Nanobody variants against a Roseovarius gene transfer agent protein

A phenylalanine on a short helix sits in the middle of this site, between the helix's aliphatic side chains and the face of a neighbouring sheet. The target is a gene transfer agent protein from Roseovarius, possibly just one domain of it, and the binder is a 112-residue nanobody. Every structure and binding effect described here is a computational prediction, not a measurement.

Target sequence: MNISDVMARLAAEVPELGGRIDGGRAFVDLIRSKKLPAQSVAAYVFPSGIQGGRPDAASGVFSQMLTHRTSVVIFAQSFDRTGAASLDKIDQFLMRVVRALAGWAPGDEVGVFRFERGQLMSSGAGVLAYQLDFSIDDQLRILS

Starting nanobody: EVQLVESGGGLVQAGGSLRLSCVASGINLGNKIMAWYRQPPGNERDWVATILRDFQAYADSVKGRFTVSRDNAKNTLYLQMNSLEPEDTATYYCWDLLGNIWGQGTLVTVSS

Co-folded model of the target and the binder:
Amino acid sequence: MNISDVMARLAAEVPELGGRIDGGRAFVDLIRSKKLPAQSVAAYVFPSGIQGGRPDAASGVFSQMLTHRTSVVIFAQSFDRTGAASLDKIDQFLMRVVRALAGWAPGDEVGVFRFERGQLMSSGAGVLAYQLDFSIDDQLRILS
Amino acid sequence: EVQLVESGGGLVQAGGSLRLSCVASGINLGNKIMAWYRQPPGNERDWVATILRDFQAYADSVKGRFTVSRDNAKNTLYLQMNSLEPEDTATYYCWDLLGNIWGQGTLVTVSS
């Protein structure tokens, strides 16, 4: 699974992002700069964990399911000073992001992404930030 | 009222350890993008570490020595600082990114 494939999928399926889709390094740079994204929406995609399942080590073959977690953090600026219209638009927008990834298979030999959870991270300074978490299973095999 | 209160700073010898705490009131830290910054004497604030649920990132100067963590039951952000060096001397601040809320800071002095 490749983060750049996820970014390309989002760029194709969620045109409202306007190409404002960056990886984890850009997310860290945003934080270091103490600046919020200047555009109306921006997405940051990064790997957020790997979980090993129960291993099977019988008879010289090691096999283990790995669950790869991927997070999409979306910053959205409010264009309505009351915030109400932005909240309505953000829900529909978030569901388009979810639909772009949930059930999508980035390759023939890997599983499909599952949507795990979405959570409002914070709001302030006219900005909303949501984290959407996805996972996909992959098989680790080691021959002895 | 929303407040972040840092504590745990002090004087420590080089090679020592300290654990900083940032206790929040008026907000729940569990789902916030939080960061630690430090301000060396006479300098601007420098980024130290960021935590977002399971995502953590560190400045190159502290990687392997510092660990950021969070205890949701206590609504507290931590910075575990090991193998301290004199250049780690600074006032340390916690920061709520989107709320743009800073704590008052806690001074760490590392003597050689």
């Amino acid at each position: 699974m490749n983060i750049s494939d996820v970014m390309a999928r989002l760029a194709a399926e969620v045109p409202e992002l306007g190409g404002r889709i960056d990886g984890g390094r850009a997310f860290v740079d945003l934080i270091r700069s103490k600046k919020l994204p200047a555009q109306s929406v921006a997405a940051y995609v990064f790997p957020s964990g790997i979980q090993g399942g129960r291993p099977d080590a019988a008879s010289g073959v090691f096999s283990q399911m790995l669950t790869h977690r991927t997070s999409v953090v979306i910053f959205a600026q409010s264009f309505d000073r009351t915030g109400a219209a932005s909240l309505d638009k953000i829900d529909q927008f978030l569901m388009r992001v979810v639909r772009a990834l949930a059930g999508w298979a980035p390759g023939d030999e890997v599983g499909v992404f599952r949507f795990e959870r979405g959570q409002l991270m914070s709001s302030g300074a006219g900005v909303l930030a949501y984290q959407l978490d996805f996972s996909i299973d992959d098989q680790l095999r080691i021959l002895s | 009222e929303v407040q972040l209160v840092e504590s745990g700073g002090g004087l420590v010898q080089a090679g020592g350890s300290l654990r900083l705490s940032c206790v929040a009131s008026g907000i729940n830290l569990g789902n916030k993008i939080m960061a630690w910054y430090r301000q060396p004497p006479g300098n601007e604030r420098d980024w130290v570490a960021t935590i977002l649920r399971d995502f953590q990132a560190y400045a190159d100067s502290v990687k392997g020595r510092f660990t950021v963590s969070r205890d949701n039951a206590k609504n507290t952000l931590y910075l575990q600082m090991n193998s301290l060096e004199p250049e780690d001397t600074a006032t340390y601040y916690c920061w709520d990114l989107l709320g743009n809320i800073w704590g008052q800071g806690t001074l760490v002095t590392v003597s050689s």

Numbering runs sequentially along each chain and follows no antibody scheme. All substitutions are in the binder, and the starting design is the first lead.

1. Thr50Val and Leu52Met change CDR2, where Thr50 rests on target Ile31 and Leu52 on target Phe27, Phe46, Met121 and Gln131. It would seem that the pair leaves predicted affinity about where it was, and the lead stays. Val50 keeps Ile31, while Met52 holds only the two phenylalanines. Both positions appear to tolerate a similarly sized nonpolar side chain.

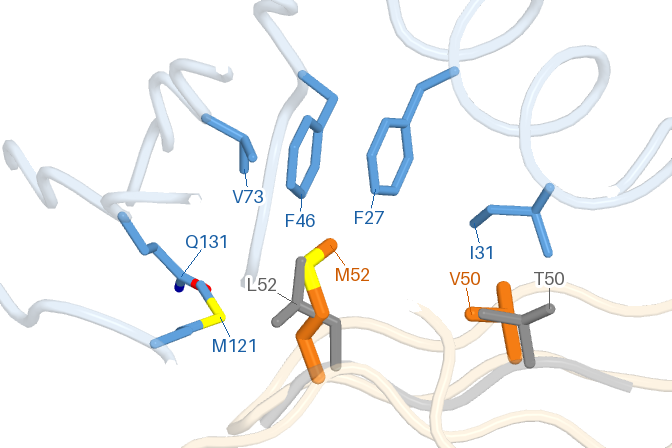
Thr50Val and Leu52Met near target Phe27, Ile31 and Phe46, with old side chains gray, new ones orange and target residues blue. The close-ups each come from a single predicted structure, whose polar contacts are dashed; some don't hold up in repeat predictions, and the text doesn't count them.

2. Asn31Phe replaces a CDR1 residue lying against target Gln119. Computed against the current lead, the outcome is flat for binding, and the substitution is dropped. The ring touches only the same glutamine, so the added hydrophobic surface probably finds little to bury.

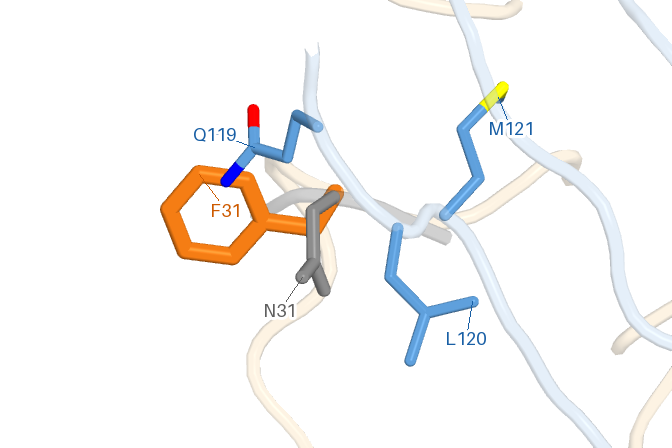
Asn31Phe beside target Gln119, Leu120 and Met121.

3. Leu52Ile and Ala57Val in CDR2 come with Leu98Phe in CDR3. Leu52 sits against the target's Phe27 and Phe46, Ala57 grazes its Val28, and Leu98 covers its Phe75, Ser122 and Ala129. The model says the trio weakens the interface, so the lead stands. The variant has no reliable docking position. Extra branching or bulk may fit poorly, but no single substitution can be blamed.

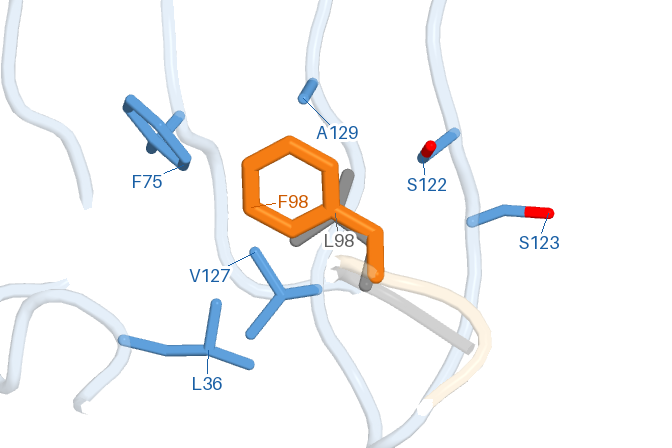
Leu98Phe among target Phe75, Ser122 and Ala129.

4. Ile33Val in CDR1 joins Asp54Ser and Phe55Leu in CDR2. Ile33 touches target Phe27 and Phe75, Asp54 forms a salt bridge with target Arg69, and Phe55 meets target Phe27, Val28 and Phe46. For binding, the set is predicted to be harmful, and it is discarded. Its placement on the target is uncertain. Trimming two hydrophobic side chains while removing a charge pair plausibly costs too much.

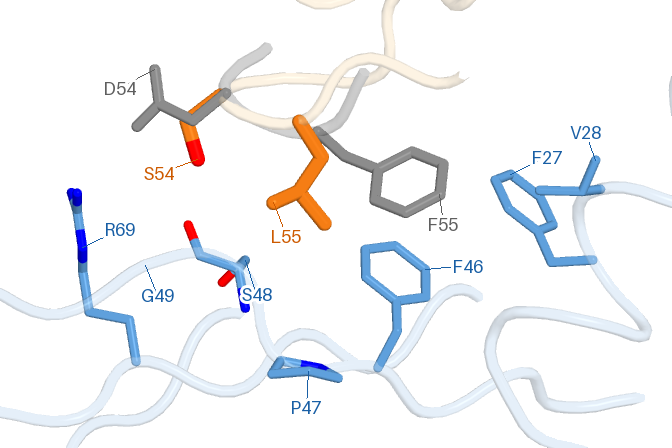
Phe55Leu and Asp54Ser, laid onto the earlier design's pose, near target Phe27, Phe46 and Arg69.

5. Arg53Gly and Leu98Gly remove two side chains. Arg53, in CDR2, pairs with target Asp133 but also lies against the like-charged Arg117, while Leu98 covers target Phe75. The variant's modelled engagement with the target likely fades, and the lead is unchanged. No dependable complex emerges. Lost packing or looser loops could be responsible.

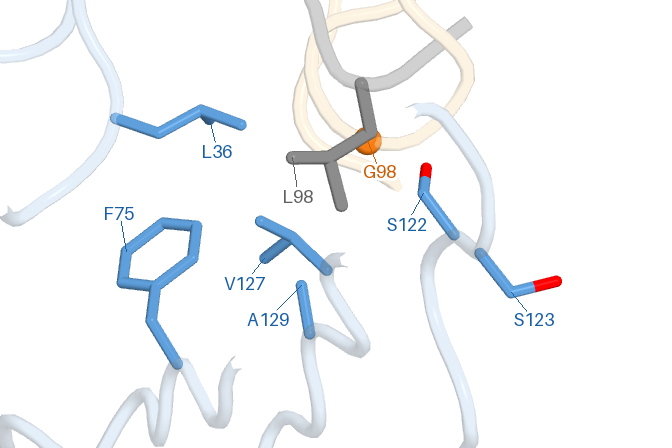
Leu98Gly near target Phe75, Ser122 and Ala129.

6. Leu97Tyr alters a CDR3 residue that only brushes target Ile31 and Phe75. Given this substitution, the binder is predicted to bind far better, and the variant becomes the current lead. Tyr97 packs against target Ile31, Lys35, Leu36 and Phe75 and hydrogen-bonds to the Lys35 backbone. The longer aromatic side chain seems to fill space that leucine left open, while reaching a polar partner in the loop after the helix.

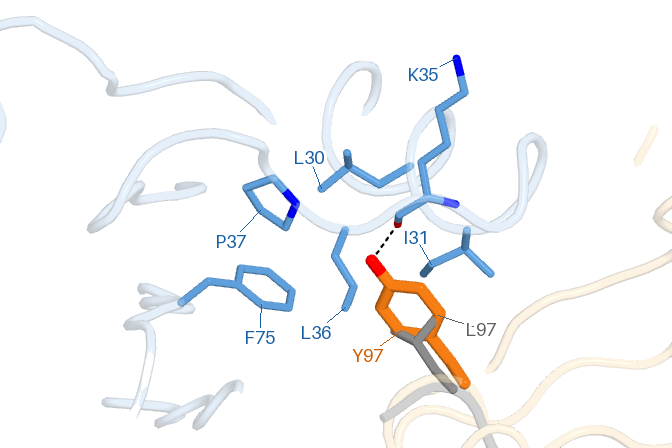
Leu97Tyr beside target Ile31, Lys35, Leu36 and Phe75.

7. Phe55Val shrinks the CDR2 ring that contacts target Phe27, Val28 and Phe46. It would seem that this leaves predicted affinity lower, so Phe55 stays. Val55 touches target Phe46 and Ser48 but loses the helix, and a new hydrogen bond from binder Asn31 to target Gln119 does not compensate. In this arrangement of CDR2, valine is probably too short to span helix and sheet.

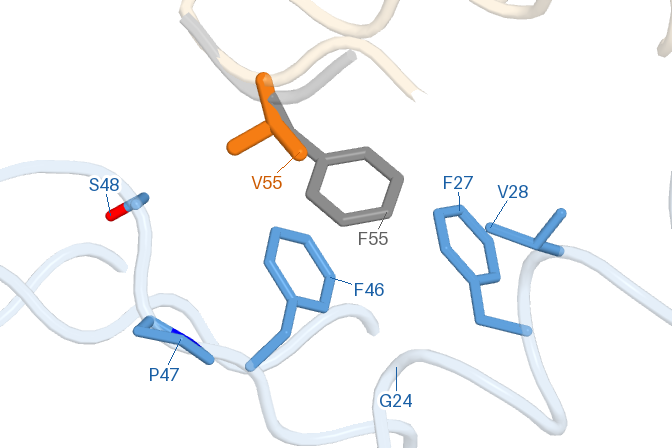
Phe55Val near target Phe27, Val28, Phe46 and Ser48.

8. Lys32Arg in CDR1 comes with the reversion Tyr97Leu. Lys32 hydrogen-bonds to target Ser122, and Tyr97 grips the end of the helix and the following loop. Computed against the current lead, the outcome is strongly negative for binding, and neither is kept. Arg32 merely skims target Met121 and Ser122, and Leu97 hardly reaches Ile31. Hydrogen bonds from binder Tyr37 and Arg53 also disappear. Given variant 6, losing the tyrosine is the likely main cost.

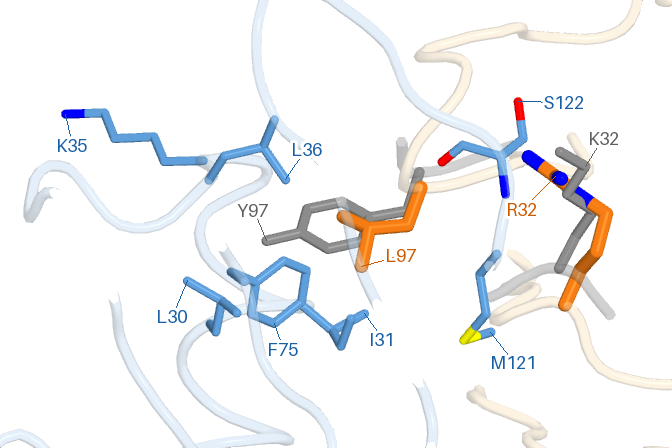
Tyr97Leu and Lys32Arg with target Ile31, Lys35, Leu36 and Ser122.

9. Thr50Leu enlarges the CDR2 residue resting on target Ile31. The model says the interface holds at about the same strength, and Thr50 remains. Leu50 reaches target Val28 as well as Ile31, to no evident advantage. As in variant 1, this position looks permissive.

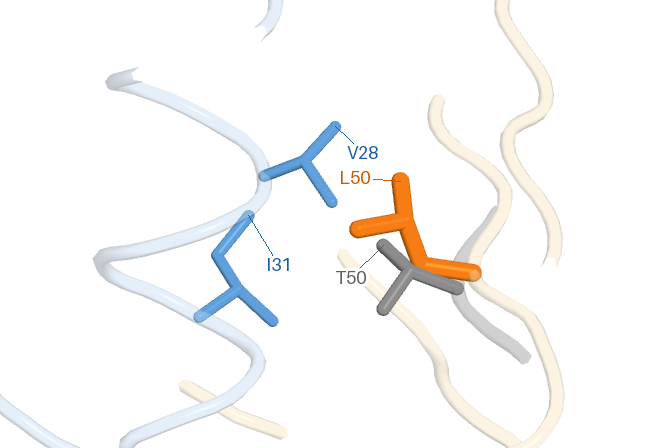
Thr50Leu against target Val28 and Ile31.

10. Arg53Gly, Tyr97Phe and Leu98Asn arrive together. In the current lead, Arg53 hydrogen-bonds to target Gln119 and Gln131 besides pairing with Asp133, Tyr97 bonds to the target's Lys35 backbone, and Leu98 touches its Phe75 and Ser123. For binding, the combination is predicted to be very harmful, and it is set aside. The nanobody cannot be placed with confidence. Removing the tyrosine hydroxyl and putting an amide against Phe75 are both plausible costs, though neither is isolated.

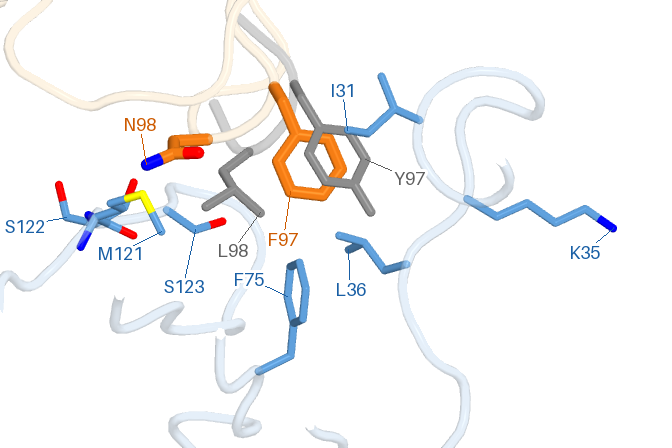
Tyr97Phe and Leu98Asn, laid onto the earlier design's pose, near target Lys35, Leu36 and Phe75.

11. Ile33Tyr is paired with Arg53Gly. Ile33 now contacts target Phe27, Ile31 and Met121, and Arg53 holds its polar network around target Gln131. The variant's modelled engagement likely intensifies, and it becomes the current lead. Tyr33 lies against target Phe27, Val73 and Met121 and hydrogen-bonds to Gln131. Gly53 sits lightly by the target's Phe46 to Ser48 stretch, and binder Phe55 leaves Phe27 and Phe46. Tyrosine may take over Gln131 while glycine lets CDR2 resettle, but the credit cannot be divided. Arg53Gly alone is therefore a doubtful explanation for variants 5 and 10.

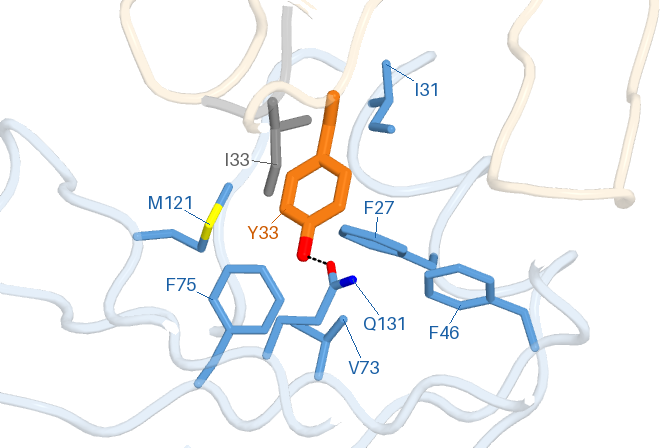
Ile33Tyr among target Phe27, Val73, Met121 and Gln131.

12. Asp54Gly accompanies Leu98Asp. Asp54 now runs along target Pro47, Ser48 and Gly49, with a backbone-to-backbone hydrogen bond to Pro47 and another bond to the Gly49 backbone. Leu98 covers target Phe75 and Met121. Given these substitutions, the binder is expected to bind far worse, so the lead holds. No trustworthy pose results. A carboxylate on that nonpolar patch would be costly to bury, and a second consecutive glycine may slacken CDR2.

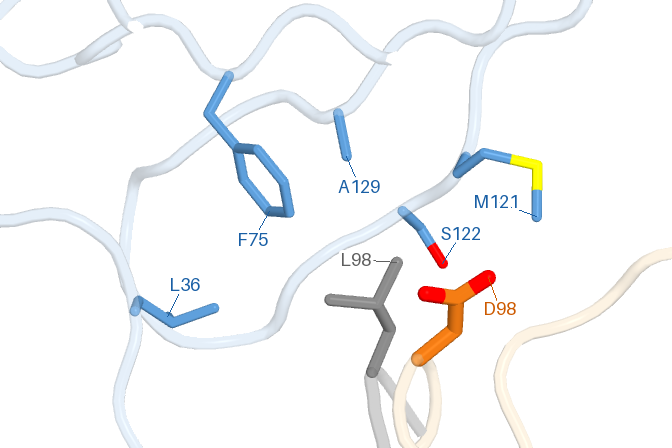
Leu98Asp, laid onto the earlier design's pose, near target Phe75 and Met121.

13. Gly53Pro stiffens CDR2 at a residue in faint contact with target Phe46, Pro47 and Ser48. It would seem that this leaves predicted affinity lower, and glycine is retained. Pro53 finds target Met121, but binder Asp54 loses its Pro47 backbone bond and its packing against Gly49, and binder Asn31 loses its bond to target Gln119. Proline's restricted backbone probably pulls the loop off the strand.

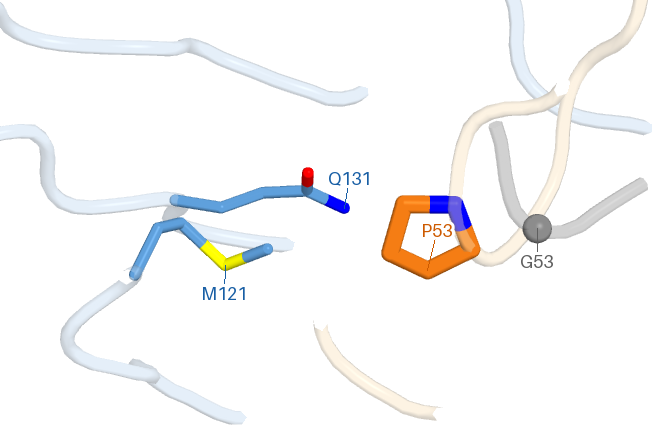
Gly53Pro near target Met121 and Gln131, with the old binder laid onto the new pose.

14. Tyr33His, Phe55Leu and Tyr97Leu replace an aromatic residue in each CDR. Tyr33 links target Phe27 and Gln131, Phe55 now leans on target Gly24, Arg25 and Val28, and Tyr97 spans target Phe27, Leu30, Ile31, Lys35 and Leu36. Computed against the current lead, the outcome is sharply negative for binding, and all three are dropped. The binding geometry is unresolved. Variant 6 implicates Tyr97Leu, and histidine may be too short to stand in for Tyr33.

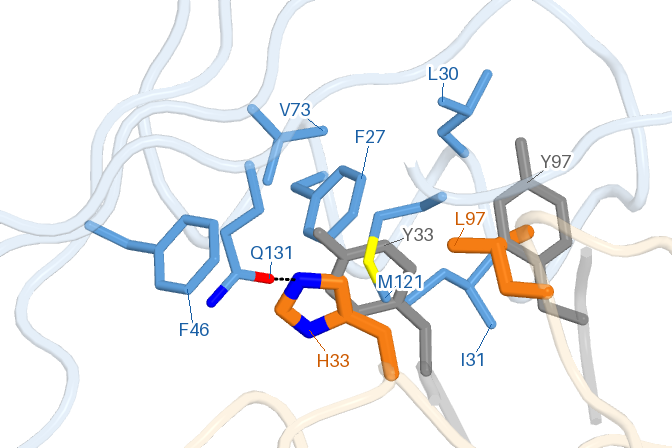
Tyr33His and Tyr97Leu with target Phe27, Leu30, Ile31 and Gln131.

15. Asn28Ile in CDR1 comes with Asp54Leu and Phe55Val. Asn28 has no lasting target contact, Asp54 follows the target's Pro47 to Gly49 stretch, and Phe55 leans on the start of the helix. The model says the set strengthens the interface, making this the current lead. Ile28 likewise finds no steady partner. Leu54 keeps the packing and the Pro47 backbone bond, though not the Gly49 bond, and Val55 moves onto target Pro47. Leucine may be cheaper to bury than aspartate, but the contacts do not clearly explain the gain. Valine is perhaps acceptable here, unlike in variant 7, because Phe55 has already left the target's phenylalanines.

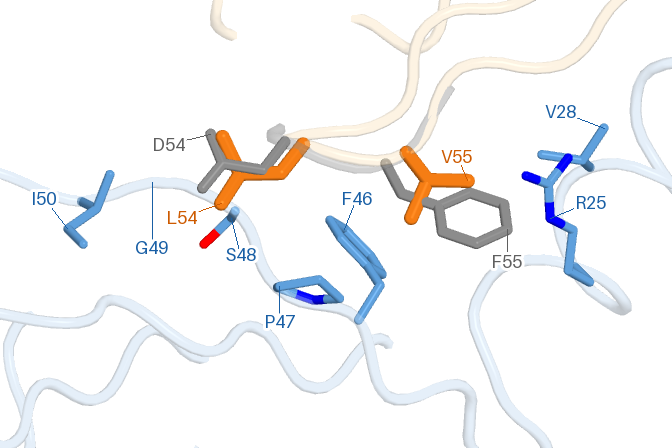
Asp54Leu and Phe55Val near target Pro47, Ser48 and Gly49.

16. Tyr33Leu replaces the CDR1 ring that touches target Phe27 and Met121 and hydrogen-bonds to Gln131. For binding, the substitution is predicted to be severely harmful, and Tyr33 stays. The model no longer settles on a credible complex. Leucine offers neither the ring nor the hydroxyl, which may matter especially once Arg53 is gone from Gln131.

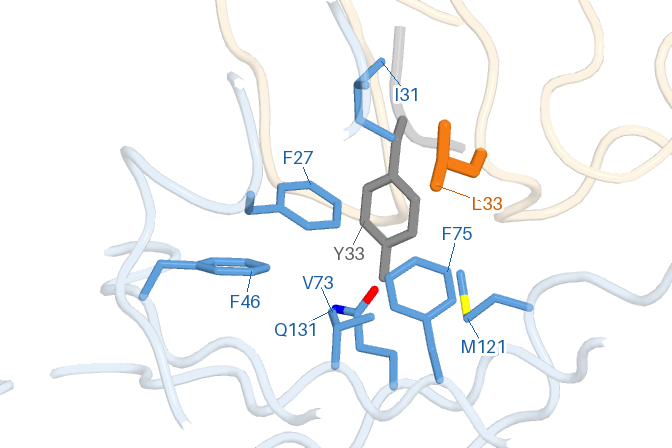
Tyr33Leu among target Phe27, Met121 and Gln131.

The best design overall is variant 15, carrying Asn28Ile, Ile33Tyr, Arg53Gly, Asp54Leu, Phe55Val and Leu97Tyr. It is predicted to bind far better than the start, with a confidently modelled interface.

Final nanobody: EVQLVESGGGLVQAGGSLRLSCVASGIILGNKYMAWYRQPPGNERDWVATILGLVQAYADSVKGRFTVSRDNAKNTLYLQMNSLEPEDTATYYCWDYLGNIWGQGTLVTVSS

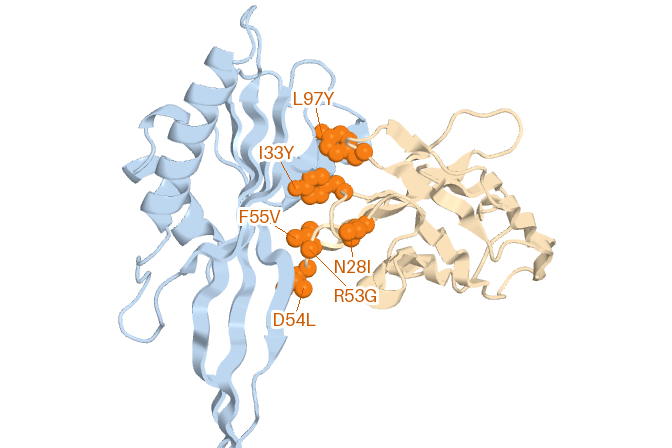
The final complex, with the target pale blue, the binder pale orange and side chains that differ from the start as orange spheres.

The predictions favor a binder that surrounds target Phe27 with two tyrosines, each combining packing with a hydrogen bond. Binder Tyr97 reaches across Leu30 and Ile31 to the Lys35 backbone, and binder Tyr33 covers Met121 and bonds to Gln131. Leucine is much poorer at either position. Binder Leu52 supplies nonpolar contact with Phe27 and Phe46, and Leu98 with Phe75 and Met121. Every variant that changes Leu98 fares worse, although each carries other substitutions too. The framework's Tyr37, Trp47 and Trp102, with Trp95 of CDR3, hold the target between Val28 and Lys34.

In CDR2, the predictions favor glycine over proline at binder position 53, apparently so that residue 54 can pair its backbone with target Pro47. Leucine at 54 and valine at 55 suit that arrangement, whereas valine at 55 is unfavorable in the earlier one. Extra hydrophobic bulk at binder positions 31 and 50 brings no predicted benefit. The changes to avoid are shortening either tyrosine, locking position 53 with proline and, more tentatively, putting a polar, charged or very differently sized residue in place of Leu98.